A tyrosine in a loop is the most distinctive residue of this site on the target, a bacterial HicB family antitoxin of a type II toxin-antitoxin system. The starting 92-residue minibinder surrounded it with side chains from its fourth and fifth helices and its tail.

Target: MRSDLEYYMKLEYPCEITPLPPELGRGYEACIPQLGRYAFVATGKTVEEALQNLEIRKKKLFEKYLDEGIEIPEPKLEKPQSYSGKFALRMPVELHKELAEGAKASRMSLNSYLIYLLTKYHGREVYLRQFERILRRVENLERKLIREFD

Starting binder: MIEKIKNYKSVKELYEYLVDYLENNPDMSEDELQEILSALKEALDKKEPKMTEDDRKLRDIVESIEFDGETGADVKRLIRLFIKKLKQLLNE

Predicted complex (target, then binder):
């Protein structure tokens, strides 16, 4: 319990800082959206104070969650950034020519042709990894069944 | 007011009632605010097995207002924060 609390308190959860308008006395609101923006929230006159109060609030809630057996999700690695879907790709001139010719033969734009190839072969790699995991599980089950007959 | 909190059926109607009440009573005492917060907690506890996501968000808001009071926010600030958070929830 106490070592679990220390573990979660050391994890770095992304937080949001929002300035408060004058009618609320100015200052800042800090929250942890992943854990719940209405629950994991605190205010302060400075950013530092808001974060300090949020730390206190976080500790109280984690103590409650651990006591009640509620799961505490770990921080998501890699910030959830929206991807534009756009990037710059450089390639050898010979490959560029071959891809352009392939796109023309398939009656597709070069961009659509590249998307087609990337989707096809990226999806294939994902399936192969999943298939290998399934095969390992089946092999383990077969091994267990053979032992029971022995 | 307390009776309405104890017997609410639609969470959105309760939010509207609370916002209206809080806006019309900006000079409310700390004891009066605590009575409202306590009544909300009691009503939400009665809903525990049937709590909706909006019910849980309201409970979180009530608890966050109590926490802001513990860290030194005065009653007028608490009322304004409560109104702000209720309006945010209404606009979801």
């Amino acid at each position: 319990m106490r070592s679990d609390l220390e573990y979660y308190m050391k994890l770095e959860y992304p937080c949001e800082i929002t300035p408060l308008p004058p009618e609320l006395g100015r200052g800042y609101e800090a929250c942890i959206p992943q854990l719940g923006r209405y629950a994991f929230v605190a205010t302060g006159k400075t950013v530092e104070e808001a974060l300090q109060n949020l730390e206190i609030r976080k500790k109280k809630l984690f103590e409650k969650y651990l006591d009640e057996g509620i799961e505490i999700p770990e921080p998501k690695l890699e910030k959830p950034q929206s991807y534009s879907g756009k990037f710059a790709l450089r390639m050898p001139v010979e490959l560029h020519k071959e891809l352009a010719e392939g796109a023309k033969a398939s009656r597709m734009s070069l961009n659509s042709y590249l998307i087609y190839l990337l989707t096809k072969y990226h999806g294939r790699e994902v399936y192969l990894r999943q298939f290998e995991r399934i095969l390992r599980r089946v092999e383990n089950l077969e091994r267990k069944l053979i032992r029971e007959f022995d | 007011m307390i009776e309405k909190i104890k017997n609410y059926k639609s969470v959105k109607e309760l939010y509207e009632y609370l916002v209206d009440y809080l806006e019309n009573n900006p000079d409310m005492s700390e004891d009066e605010l605590q009575e409202i917060l306590s009544a909300l907690k009691e009503a939400l506890d009665k809903k525990e097995p049937k709590m909706t996501e909006d019910d849980r968000k309201l409970r979180d808001i009530v608890e966050s207002i109590e926490f802001d009071g513990e860290t030194g926010a005065d009653v007028k600030r608490l009322i304004r924060l409560f109104i702000k958070k209720l309006k945010q929830l209404l606009n979801e």

All structures and changes in binding described here were computed, not measured. Every substitution was in the binder, and each mutant was compared with the parent, the best design up to then.

## Positions 57, 61 and 68

Changing K to V at position 57, I to Y at 61 and D to H at 68 was predicted to be very damaging. K57 and I61 had both rested against target Y38. The mutant could not be placed reliably, so its contacts were unknown.

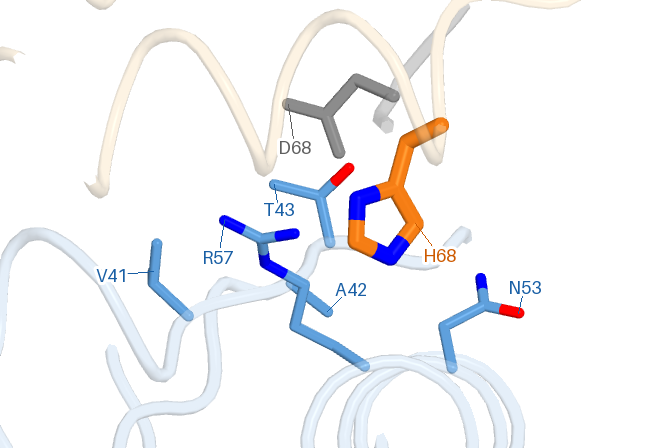
D to H at 68, overlaid on the parent's pose near target V41, A42 and T43, with the old side chain gray, the new orange and target residues blue. These views use one predicted model apiece and draw its polar contacts as dashes; the text goes by what most predictions agree on, which may be fewer bonds.

## Positions 60 and 63

With D to E at position 60 and E to N at 63, predicted binding was far weaker. D60 had touched target Y38 and A39, while E63 formed salt bridges with target R57 and K64. Neutral asparagine cannot pair charges, a possible cause, but no dependable complex emerged.

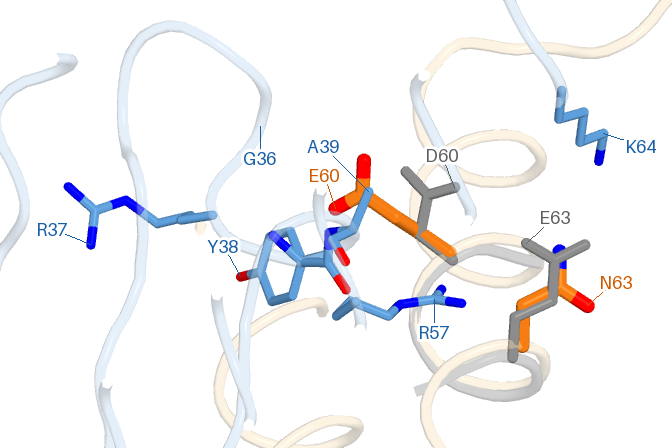
D to E at 60 and E to N at 63, overlaid on the parent's pose near target Y38, A39, R57 and K64.

## Positions 18, 68 and 74

Substituting L to V at position 18, D to M at 68 and D to P at 74 was expected to help, and this mutant became the parent. Where D68 had grazed the target, methionine lay against strand residues V41, A42 and T43, plausibly suiting this largely nonpolar patch. Positions 18 and 74 made no lasting contact, though their contribution could not be excluded. Binder S64 gained a hydrogen bond to the target Y38 backbone, K85 replaced K84 in pairing with target E29, and E63 lost its bridge to target R57.

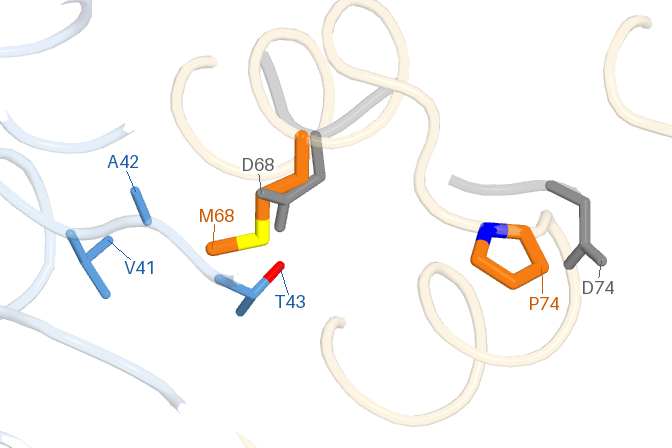
D to M at 68 and D to P at 74, with target V41, A42 and T43.

## Positions 70, 80 and 88

The predicted effect of E to A at position 70, R to V at 80 and Q to K at 88 was strongly negative. Alanine gave up a salt bridge to target K60, valine kept contact with target L24 but lost the hydrogen bond to the E23 backbone, and lysine only brushed target R37 and Y38, where glutamine had packed against Y38. Binder R77 and L89 also lost hydrogen bonds.

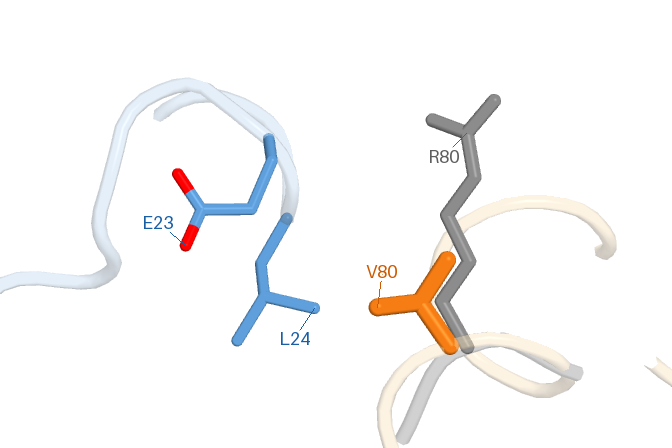
R to V at 80, beside target E23 and L24.

## Positions 61, 63 and 92

A mutant with I to N at position 61, E to Q at 63 and E to R at 92 was much less likely to bind, by the model. I61 and E92 had flanked target Y38, and E63 had paired with target K64. Losing nonpolar surface and two acids may have mattered, but the mutant's placement was too uncertain to tell.

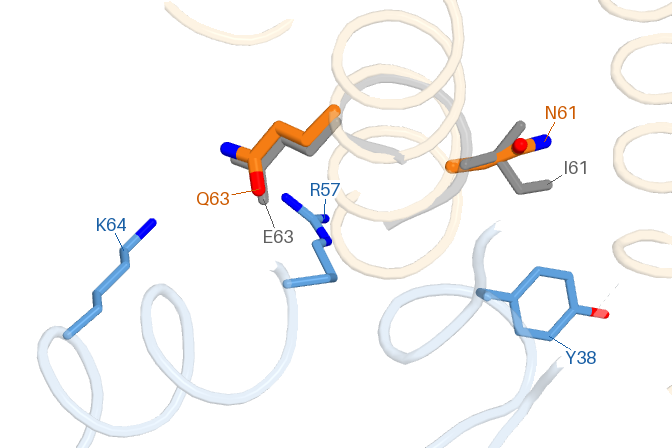
E to Q at 63 and I to N at 61, with target Y38, R57 and K64.

## Positions 77, 80 and 88

Changing R to K at position 77, R to I at 80 and Q to A at 88 was expected to hurt. The arginines had hydrogen-bonded to the backbone of target L24 and E23, respectively; their replacements merely packed nearby. Alanine hardly reached target Y38.

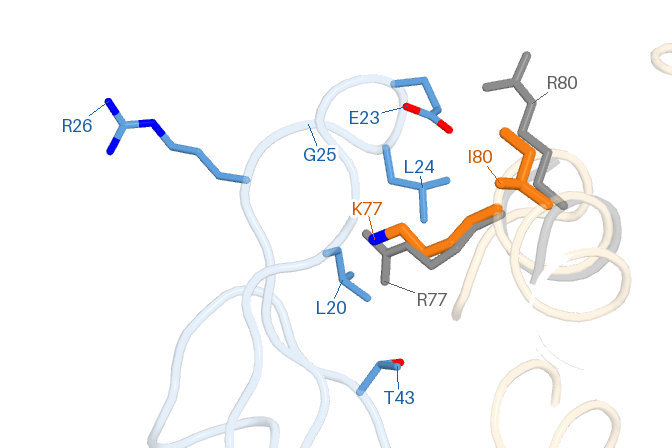
R to K at 77 and R to I at 80, near target L20, E23 and L24.

## Positions 89 and 92

Predicted binding fell sharply with L to Y at position 89 and E to N at 92. Both original residues had packed against target Y38 and hydrogen-bonded to it, L89 through its backbone. The replacements scarcely touched it, suggesting a poorer fit around the ring.

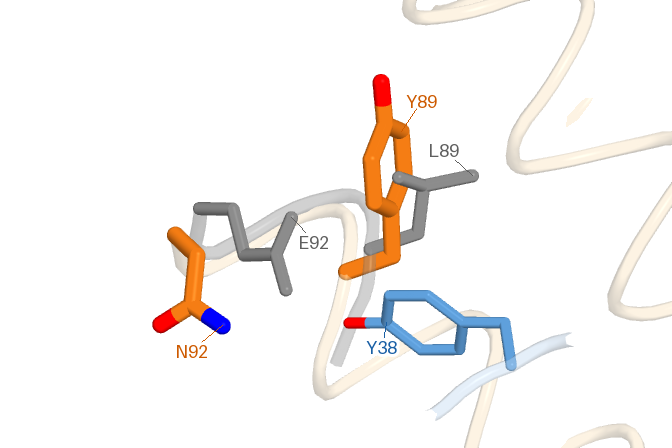
L to Y at 89 and E to N at 92, around target Y38.

## Positions 75 and 84

The pairing of V to P at position 75 and K to Y at 84 was predicted to be advantageous, and was carried forward as the new parent. K84 had only skimmed target L24, whereas tyrosine covered both P21 and L24, nonpolar partners suited to a ring. Binder F67 also gained contact with target K60. Position 75 stayed off the interface, but its effect was not tested separately.

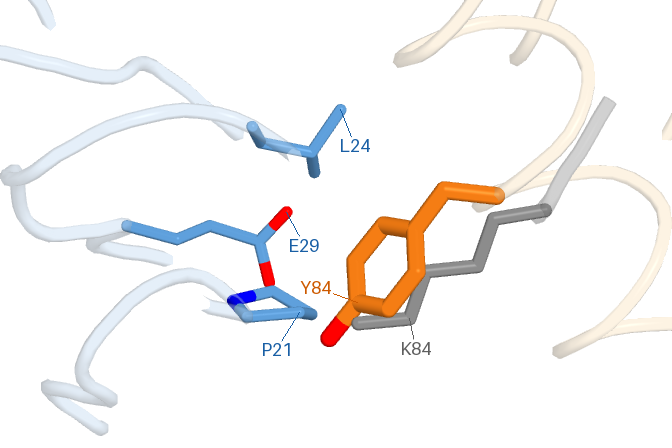
K to Y at 84, with target P21, L24 and E29.

## Positions 67, 71 and 92

With F to W at position 67, T to E at 71 and E to L at 92, the predicted effect was negative. Tryptophan kept target R57 and K60 but exchanged N53 and I56 for A42, and E71 lost threonine's slight contact with N53. Both L92 and binder L89 disengaged from target Y38, losses that a new hydrogen bond from binder R77 to target T43 apparently did not offset.

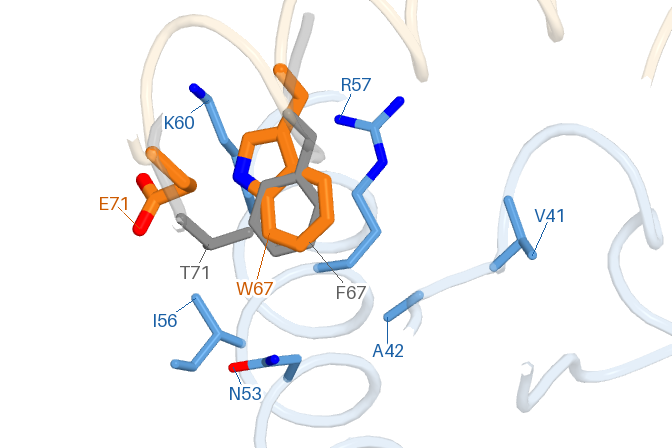
F to W at 67 and T to E at 71, near target A42, N53, I56, R57 and K60.

## Positions 64 and 89

Substituting S to I at position 64 and L to M at 89 was expected to hurt greatly. Methionine preserved leucine's contacts. Isoleucine, lacking a hydroxyl, traded the hydrogen bond to the target Y38 backbone for packing on V41 and R57, while binder F67 and M68 lost contact with target N53 and V41, respectively. Position 64 was therefore the likelier cause.

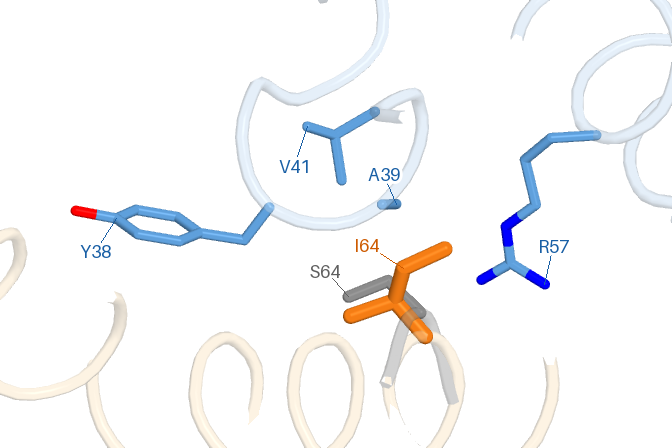
S to I at 64, among target Y38, A39, V41 and R57.

## Positions 2, 80 and 84

The combination of I to L at position 2, R to G at 80 and Y to K at 84 was predicted to be tolerated, with little change, and the parent was retained. Position 2 made no steady contact. G80 barely met target L24, and K84 lost the packing on P21 and L24. New packing by binder K76 and R77 in that region may have compensated, although R77 lost its hydrogen bond.

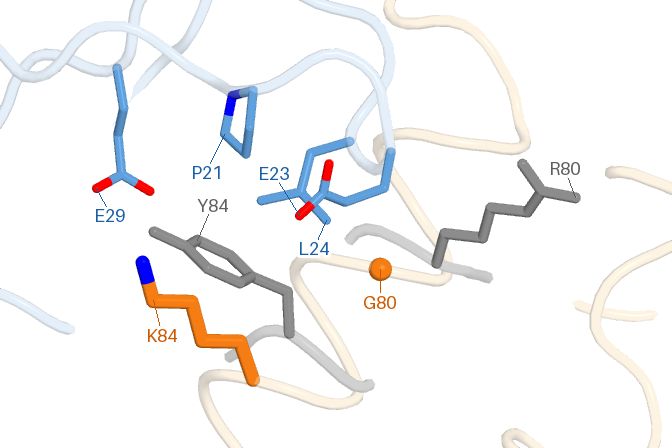
Y to K at 84 and R to G at 80, with target P21, E23 and L24.

## Positions 57 and 60

Predicted binding was much weaker after K to R at position 57 and D to I at 60. Arginine retained the charge but little of lysine's packing on target Y38, and binder K85 also left that ring. Isoleucine kept aspartate's contacts with target Y38 and A39, so any cost of removing the acid was unexplained.

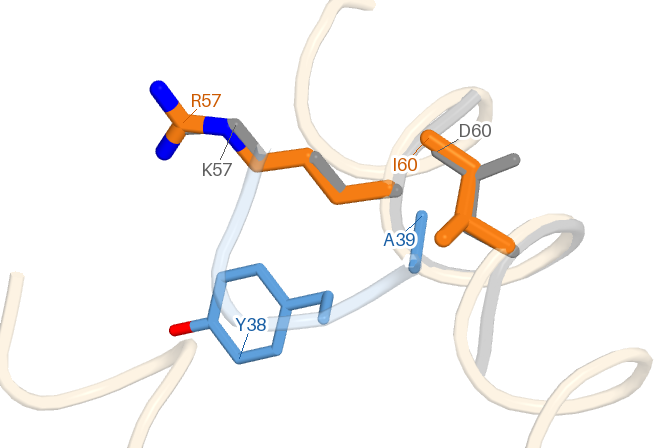
D to I at 60 and K to R at 57 near target Y38 and A39, with the parent overlaid on the mutant's pose.

## Positions 64, 84 and 85

Together, S to G at position 64, Y to A at 84 and K to L at 85 were predicted to be severely damaging. The original side chains had supplied a hydrogen bond to target Y38, packing on P21, L24 and Y38, and a salt bridge to E29. No trustworthy pose remained to show which mattered.

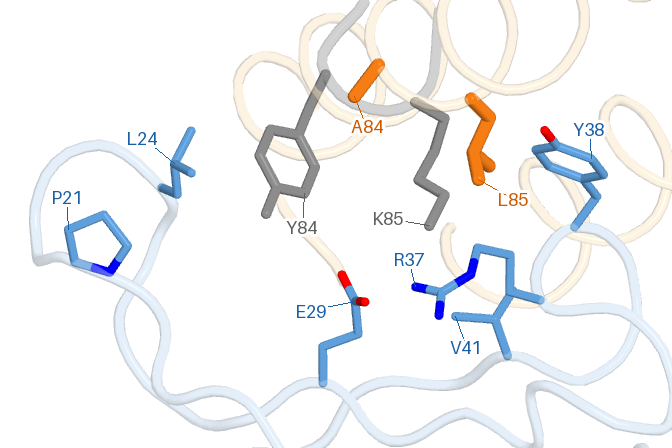
K to L at 85 and Y to A at 84, with target P21, L24, E29 and Y38.

## Positions 67 and 71

The mutant carrying F to M at position 67 and T to I at 71 was less likely to bind, by the model. Phenylalanine had spanned target N53, I56, R57 and K60; methionine reached only R57, suggesting that a broad ring fitted this helix better. I71 packed on target N53, but binder S64 lost its hydrogen bond.

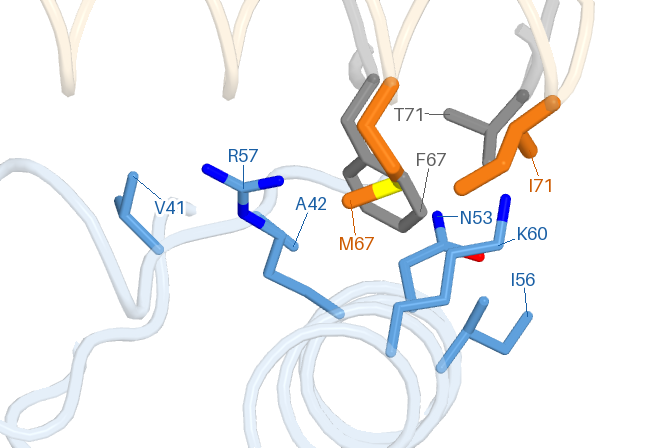
F to M at 67 and T to I at 71, facing target N53, I56, R57 and K60.

## Positions 60, 63 and 92

Changing D to T at position 60, E to L at 63 and E to D at 92 had a strongly negative predicted effect. T60 and D92 kept their predecessors' contacts, whereas leucine lost the salt bridge to target K64 and only grazed R57. That lost charge pair was the most visible explanation.

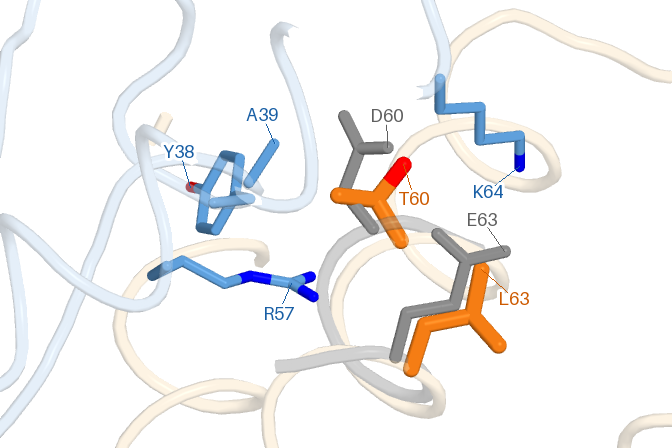
D to T at 60 and E to L at 63, with target Y38, A39, R57 and K64.

## The resulting interface

The best design was the eighth mutant, with a confidently modelled interface and far stronger predicted binding than the start. It carried L to V at 18, D to M at 68, D to P at 74, V to P at 75 and K to Y at 84.

Final binder: MIEKIKNYKSVKELYEYVVDYLENNPDMSEDELQEILSALKEALDKKEPKMTEDDRKLRDIVESIEFMGETGAPPKRLIRLFIYKLKQLLNE

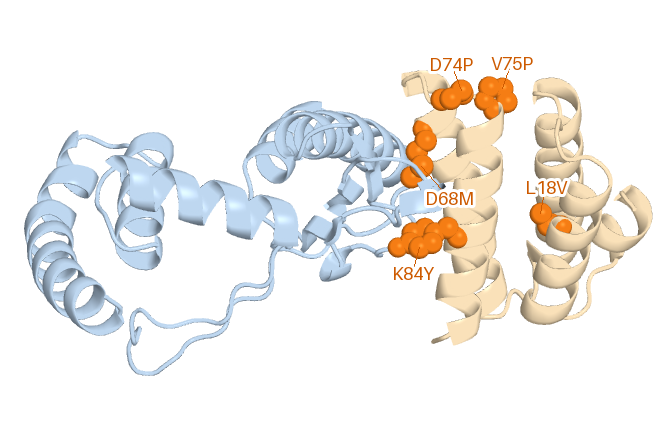
The final complex, target pale blue and binder pale orange, with side chains differing from the start as orange spheres.

Because substitutions came in groups, individual preferences remained inferences. The predictions favored enclosing target Y38 with binder K57, D60, I61, K85, L89 and E92, with a small hydrogen-bonding serine at 64 meeting its backbone. They favored acids at 63 and 70 opposite target K64 and K60, lysine at 85 opposite E29, phenylalanine at 67 against the target helix, and methionine at 68 on the strand. Near target P21 and L24, tyrosine at 84 and arginines at 77 and 80 served, though this region appeared more adaptable. The changes to avoid, by the model, were neutralizing the acids, replacing the serine or phenylalanine, and loosening the packing around target Y38.